Q: What is the target?

A: The sigma subunit of an AP complex from Lygus hesperus, possibly just one domain of it. The site spans a helix, a strand and an adjoining loop. Every structure and binding change here is computed, not measured.

Q: The target sequence is: MIHFLFIINKHGKIRFTKYYRHKSLTQRRVIEHDVFRNCLAKQHLCMYYDEQLQYRVVYQKFASLFLVIGGDHTIDTFATIGFLHLFVRILSAYFSSVCELDLIYNIHIVHIILDEMLVNG

The starting nanobody, numbered sequentially, is: DVQLVESGGGSVQAGGSLRLSCAASGKTSGILSMGWFRQAPGKEREGVAAGSFRSGSTYYADSVKGRFTVSLDNAENTVYLQMNSLKPEDTALYYCAALVAPGGLRYQSDFYIYWGQGTQVTVSS

In silico complex, binder last:
């Protein structure tokens, strides 16, 4: 099951977060820091596992943004990558092109689109 | 590293069929699944179909269900896409993708994705 979805810029600034499962503030900070570090780690890397918090992180780079989904061991990596590409296509159709400023100024619309695509993870 | 070579693209009239293939070479022992994405001009890439070598499971984008069939050849590390009842909206550059776990099939292993260069499919009305 999906536990969270992030959008992060190339400098590590998180521009969108959605949590579908309870995470304490401390857990959220650890997750967010680790995700940023790993998004830049290795060429072709698309999924890593965090043993401490027991989650999988699947991510893809889209221009200057990283789109990131984290969840339990039951998530399918290839299908999750397909979902991330679909999400960007829908955002791109709505905003004409997806850029960091569109996300910042239209966060409510991003939440609405995501809620139509995912129900409780 | 894994290298992916697509073939079978071309031009066809609406309602026609094409069969794409993609063969993986290089360090192929860790390949878990292969699939197809596509990108139309001016649009973002979208997932089309994929299959798992381990489980045999497949999945399809809603826009292609019932028209496209993905199949796998374990022995040749090859994925196919049979595309029937083609529409102008299917016109795109079709990319093969391979999901690889070099450390094996453990759920804790890092996974890597590799992409082919793409093969053009053009469907005219």
């Amino acid at each position: 099951m999906i536990h969270f979805l992030f959008i992060i810029n190339k400098h590590g600034k998180i521009r969108f977060t959605k949590y579908y499962r309870h995470k304490s503030l401390t857990q959220r900070r650890v997750i967010e820091h680790d995700v940023f570090r790993n998004c830049l780690a290795k060429q072709h890397l698309c999924m890593y596992y965090d043993e401490q918090l027991q989650y999988r992180v699947v991510y893809q780079k889209f221009a200057s943004l990283f789109l990131v989904i984290g969840g339990d061991h039951t998530i399918d990596t290839f299908a999750t990558i397909g979902f991330l590409h679909l999400f960007v296509r829908i955002l791109s159709a709505y905003f004409s092109s997806v850029c960091e400023l569109d996300l910042i100024y239209n966060i409510h619309i991003v939440h609405i689109i995501l809620d139509e695509m995912l129900v409780n993870g | 590293d894994v290298q992916l070579v697509e073939s079978g693209g071309g031009s066809v009239q609406a309602g026609g069929s094409l069969r794409l293939s993609c063969a993986a070479s290089g360090k192929t022992s860790g390949i878990l699944s292969m699939g197809w994405f596509r990108q139309a001009p001016g649009k973002e890439r979208e997932g089309v179909a994929a299959g798992s070598f381990r489980s045999g499971s497949t999945y399809y984008a809603d826009s292609v269900k019932g028209r496209f069939t993905v199949s796998l050849d374990n022995a040749e590390n090859t994925v196919y896409l049979q595309m029937n009842s083609l529409k102008p909206e299917d016109t795109a550059l079709y990319y093969c993708a391979a999901l690889v776990a070099p450390g094996g099939l453990r759920y804790q292993s890092d996974f890597y994705i590799y992409w082919g260069q793409g093969t053009q499919v053009t469907v005219s009305s």

Where do they meet?

A: The nanobody's CDR3 runs along target H44 to Y49. Its framework faces the helix bearing H85 and R89, and several of its side chains surround target F78.

Q: Binder Y59 in CDR2 touches target A79, and Q108 in CDR3 touches target Y49. Does Y59L/Q108F make the association less stable?

A: Yes, it is predicted to be less stable, so the start remains the incumbent, or best design so far. The placement is too uncertain to explain why.

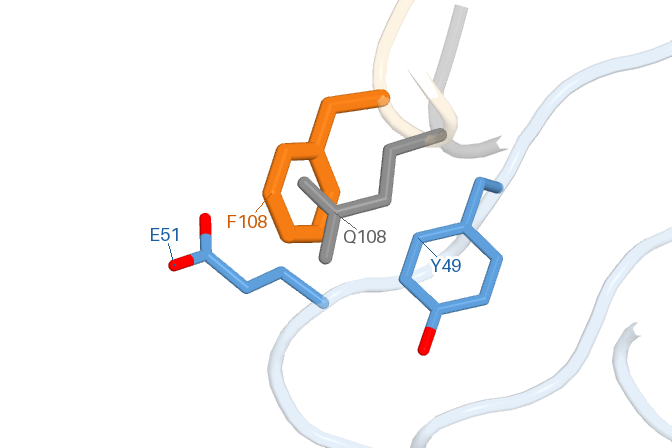
Q108F near target Y49 and E51, with the old side chain gray, the new one orange and target residues blue. Throughout, dashed lines are the polar contacts of just the one model drawn; only those that persist from model to model count as bonds in the text.

Q: Binder F111 in CDR3 touches target M47 and T77 and forms backbone hydrogen bonds with C46 and M47. Would Y59R/F111L, which also replaces the tyrosine against A79, be preferred over the incumbent?

A: Yes, it is predicted to bind far better and becomes the incumbent. Both new residues keep their predecessors' contacts, while binder R45 loses a hydrogen bond to target H85. These contacts don't explain the gain.

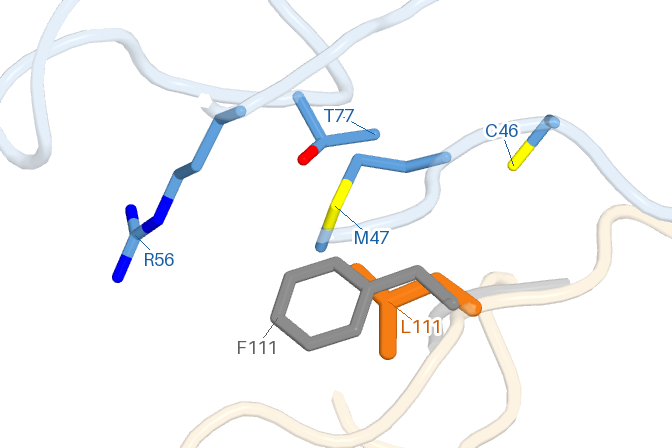
F111L beside target C46, M47, R56 and T77.

Q: In CDR3, Y112 rests against target K42, H44 and L45, and Y114 against H44. Is Y112K/Y114F an improvement?

A: No, it is a predicted step backward. K112 keeps H44 and L45, but F114 has no consistent partner. Binder I113 loses its hydrogen bonds to H44, although binder D110 gains a salt bridge with K42. The tyrosines may help hold CDR3 against this loop.

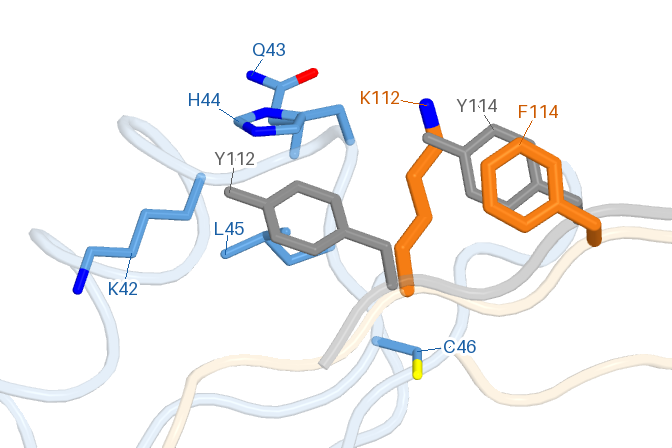
Y112K/Y114F along target K42 to C46.

Q: G35 in CDR1 grazes target F78, L111 pairs with the target strand, and Y112 lies against the loop. Comment on whether G35L/L111I/Y112F favours or disfavours binding.

A: It strongly disfavours predicted binding. The nanobody sits differently, with L35 against target Y94 and I109, I111 against L86 and I90, and F112 without a stable contact. Bulk replacing glycine near F78 might displace it, but no mutation is isolated.

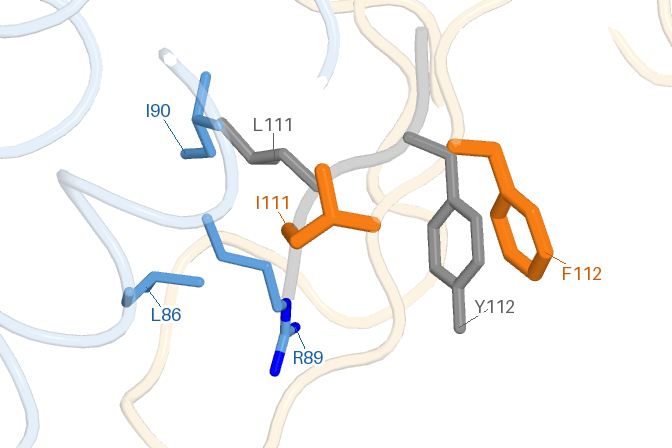
L111I/Y112F near target L86, R89 and I90, with the old binder overlaid on the new pose.

Q: Binder S33 in CDR1 and A97 in CDR3 both touch target F78. Does S33R/A97L undermine what the incumbent does well?

A: Yes, severely, in the prediction. Both still touch F78, and R33 gains a salt bridge with target D76. However, binder L99 loses T77, and binder E44 loses its hydrogen bond to R89. The larger side chains probably crowd F78.

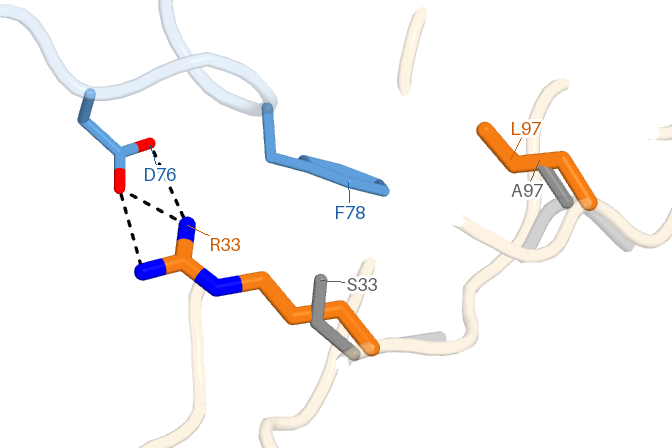
S33R/A97L beside target D76 and F78.

Q: Binder S33 meets F78, and L99 in CDR3 meets T77 and F78. I113 hydrogen-bonds to target H44 and nestles against C46 and I81. Does S33E/L99M/I113E make the association less stable?

A: Yes, much less stable by prediction, with no reliable placement. A charge at 113 plausibly suits those nonpolar neighbours poorly, though the other mutations may contribute.

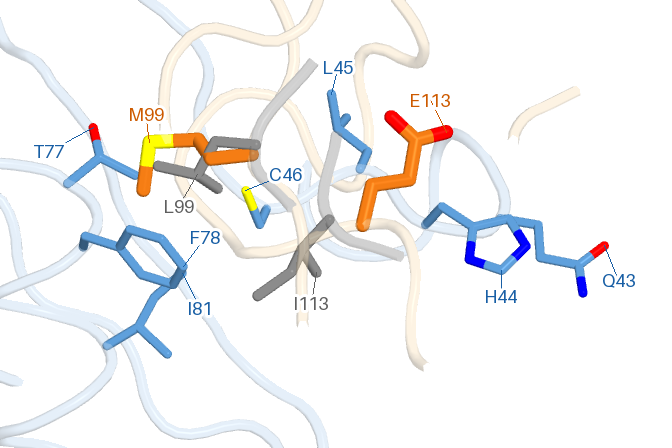
I113E/L99M superposed on the incumbent's pose, near target H44, C46, T77, F78 and I81.

Q: Binder L99 and L111 share target T77, also touching F78 and M47 respectively. Would L99F/L111E be preferred?

A: No, the incumbent is expected to bind far better. The variant's position is unresolved. A ring at 99 may crowd F78, or glutamate may suit the M47 surface poorly.

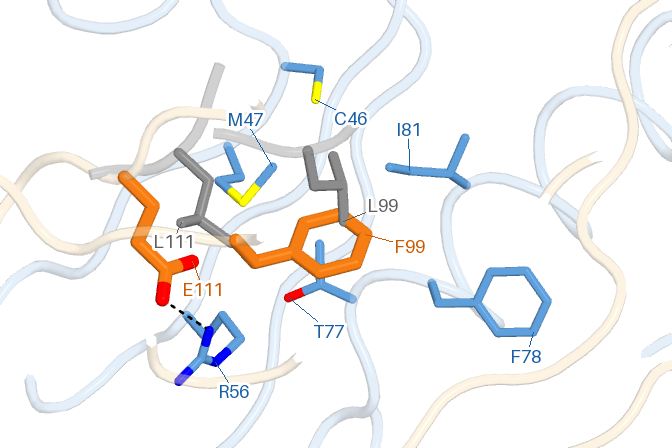
L111E/L99F near target M47, R56, T77 and F78.

Q: A98 in CDR3 only brushes target F78, while Y112 covers part of the loop. Is A98L/Y112I an improvement?

A: No, it is a large predicted step backward, without a dependable pose. Added bulk at 98 or the lost tyrosine could disturb CDR3's shape.

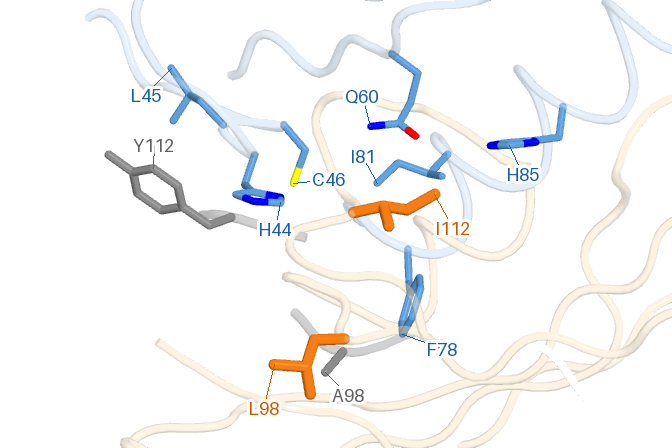
Y112I/A98L superposed on the incumbent's pose, near target H44, L45 and F78.

Q: Binder Y112 and I113 together contact target K42, H44, L45, C46 and I81. Comment on whether Y112D/I113F favours or disfavours binding.

A: It heavily disfavours computed binding, and no trustworthy arrangement emerges. Aspartate offers little surface to L45, and phenylalanine may be too large between C46 and I81.

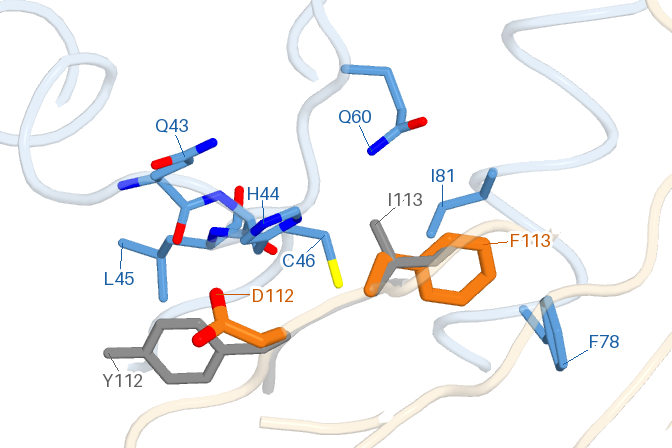
I113F/Y112D superposed on the incumbent's pose, near target H44, L45, C46 and I81.

Q: M34 in CDR1 skims target F78, D110 in CDR3 touches L45 and Y48, and I113 sits against C46 and I81. Does M34K/D110N/I113N undermine the incumbent's binding?

A: Yes, badly, according to the prediction, and the placement is uncertain. Asparagine at 113 gives up nonpolar surface. Position 34 usually points into a nanobody's core, so lysine could also unsettle the fold.

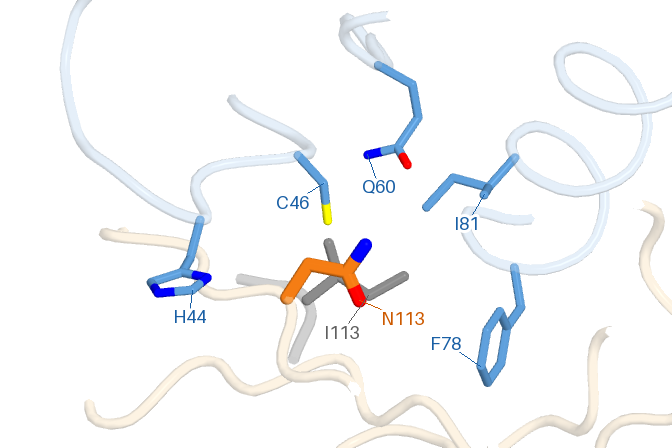
I113N superposed on the incumbent's pose, near target H44, C46 and I81.

Q: Binder S33 touches F78, Y107 in CDR3 now has no lasting target contact, and L111 lies against M47 and T77. Does S33D/Y107G/L111Y make the association less stable?

A: No, the modelled association becomes more stable, making this the incumbent. Y111 keeps the leucine's contacts, and G107 grazes target R56. D33 still touches F78, despite the like charge of nearby D76. Glycine may let CDR3 settle more easily, but the contacts offer no clear explanation.

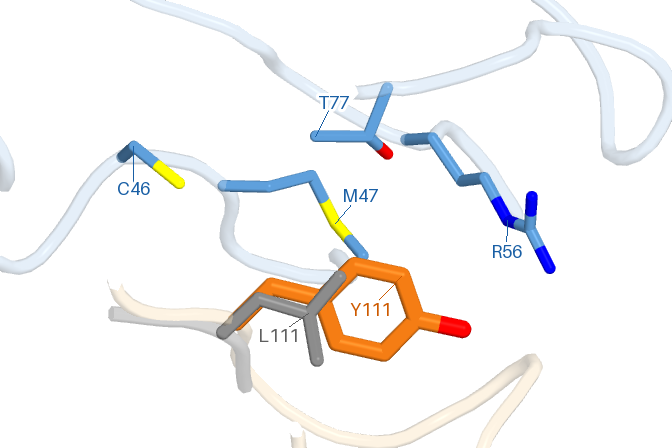
L111Y beside target C46, M47, R56 and T77.

Q: Binder Q108 touches target Y49, Y111 pairs with C46 and M47, and I113 contacts H44, C46 and I81. Would Q108R/Y111K/I113V be preferred?

A: No, neither is predicted to bind better, so the incumbent stays. R108 hydrogen-bonds to target N38 and touches Y48, while binder G107 gains backbone pairing with E51. K111 adds a hydrogen bond to T77 but approaches positive R56. V113 keeps isoleucine's contacts, suggesting that a similar nonpolar side chain fits.

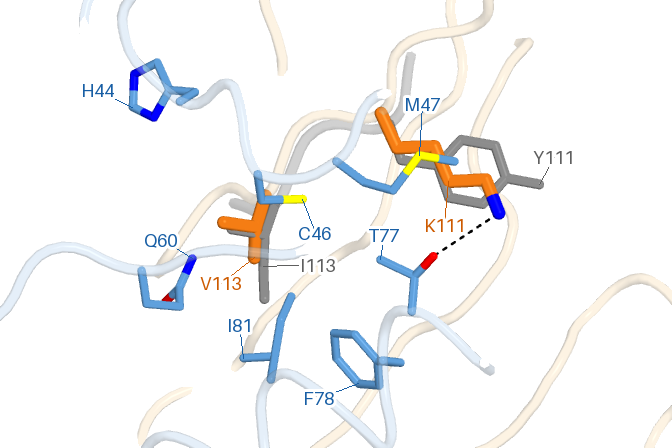
Y111K/I113V near target H44, C46, M47, T77 and I81.

Q: Binder D110 touches target L45 and Y48, and Y111 touches M47 and T77. Is D110K/Y111K an improvement?

A: Yes, a predicted improvement, and the new incumbent. K110 keeps only L45. K111 retains the backbone pairing and hydrogen-bonds to T77, again near R56. Its long chain can probably cover M47 while its tip meets a polar partner. Y111K also appeared in the previous, level design, so it can't take sole credit.

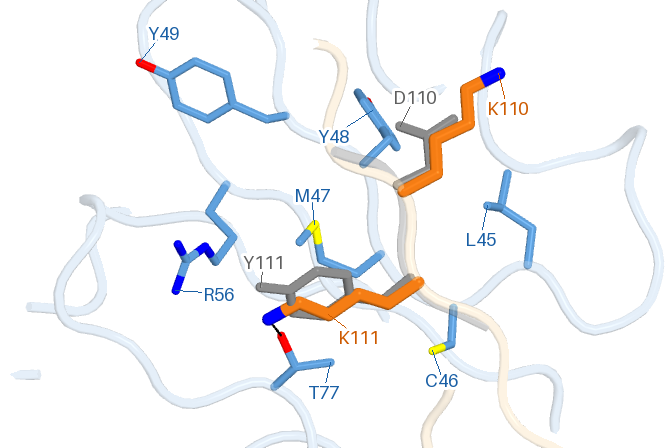
Y111K/D110K beside target L45 to Y49, R56 and T77.

Q: Binder R59 now lightly touches target D76, F78 and A79, while K111 holds M47 and T77. Comment on whether R59Y/K111F favours or disfavours binding.

A: Restoring these starting residues strongly disfavours predicted binding. Y59 rests against A79, and F111 keeps the backbone pairing but loses T77. Binder I113 loses I81, and contacts along the target helix shift. This echoes the Y59R/F111L result, again without separating the positions.

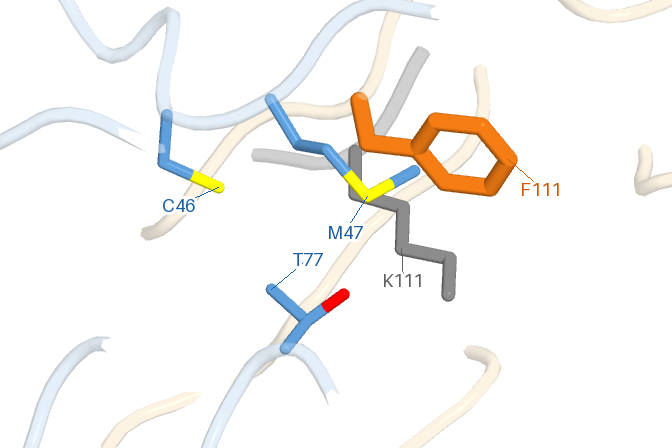
K111F beside target C46, M47 and T77.

Q: Binder R59 skims the D76 to A79 stretch, L99 touches T77 and F78, and Y112 touches H44 and L45. Does R59P/L99F/Y112T undermine the incumbent's binding?

A: Yes, greatly, in the prediction, leaving no credible pose. Proline could distort the strand at 59, phenylalanine could crowd F78, and threonine offers less surface to the loop.

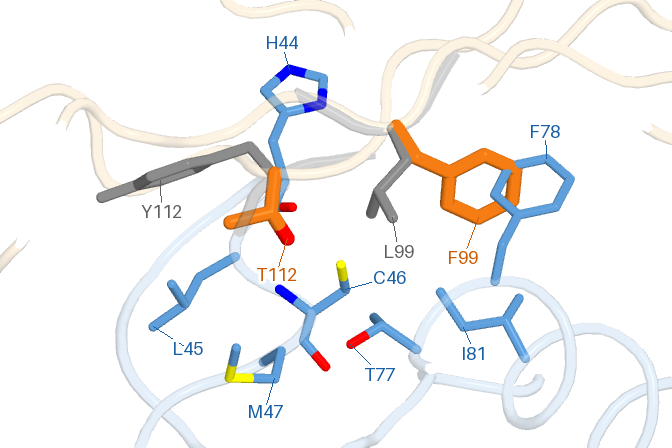
L99F/Y112T superposed on the incumbent's pose, near target H44, L45, T77 and F78.

Q: Which design is best overall?

A: The one carrying S33D/Y59R/Y107G/D110K/F111K. It is predicted to bind far better than the start, with a confidently modelled interface.

Its sequence is: DVQLVESGGGSVQAGGSLRLSCAASGKTSGILDMGWFRQAPGKEREGVAAGSFRSGSTRYADSVKGRFTVSLDNAENTVYLQMNSLKPEDTALYYCAALVAPGGLRGQSKKYIYWGQGTQVTVSS

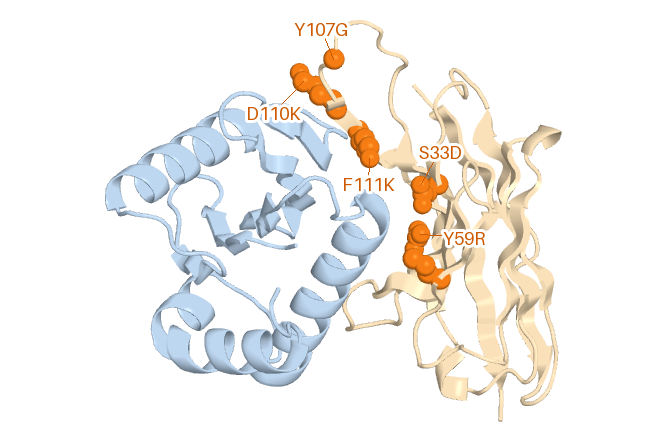
The final complex, target pale blue and binder pale orange, with side chains that differ from the start as orange spheres.

Q: What does this target want from a binder?

A: The predictions favour a CDR3 whose backbone pairs with the target: binder 109 with Y49, 111 with C46 and M47, and 113 with H44. They favour lysines at 110 and 111, though leucine and tyrosine also serve at 111, along with arginine at 59 and glycine at 107. Position 113 suits isoleucine or valine, and every design replacing Y112 fares worse.

Target F78 appears to want a snug surround from binder F37, A50, A97, L99 and a short residue at 33. Framework residues 43 to 46 meet target H85, V88 and R89, with E46 supplying a salt bridge.

The predictions argue against added bulk around F78, polar or aromatic residues at 113, and Y59 combined with F111. Because mutations always come in groups here, each single-position preference remains an inference.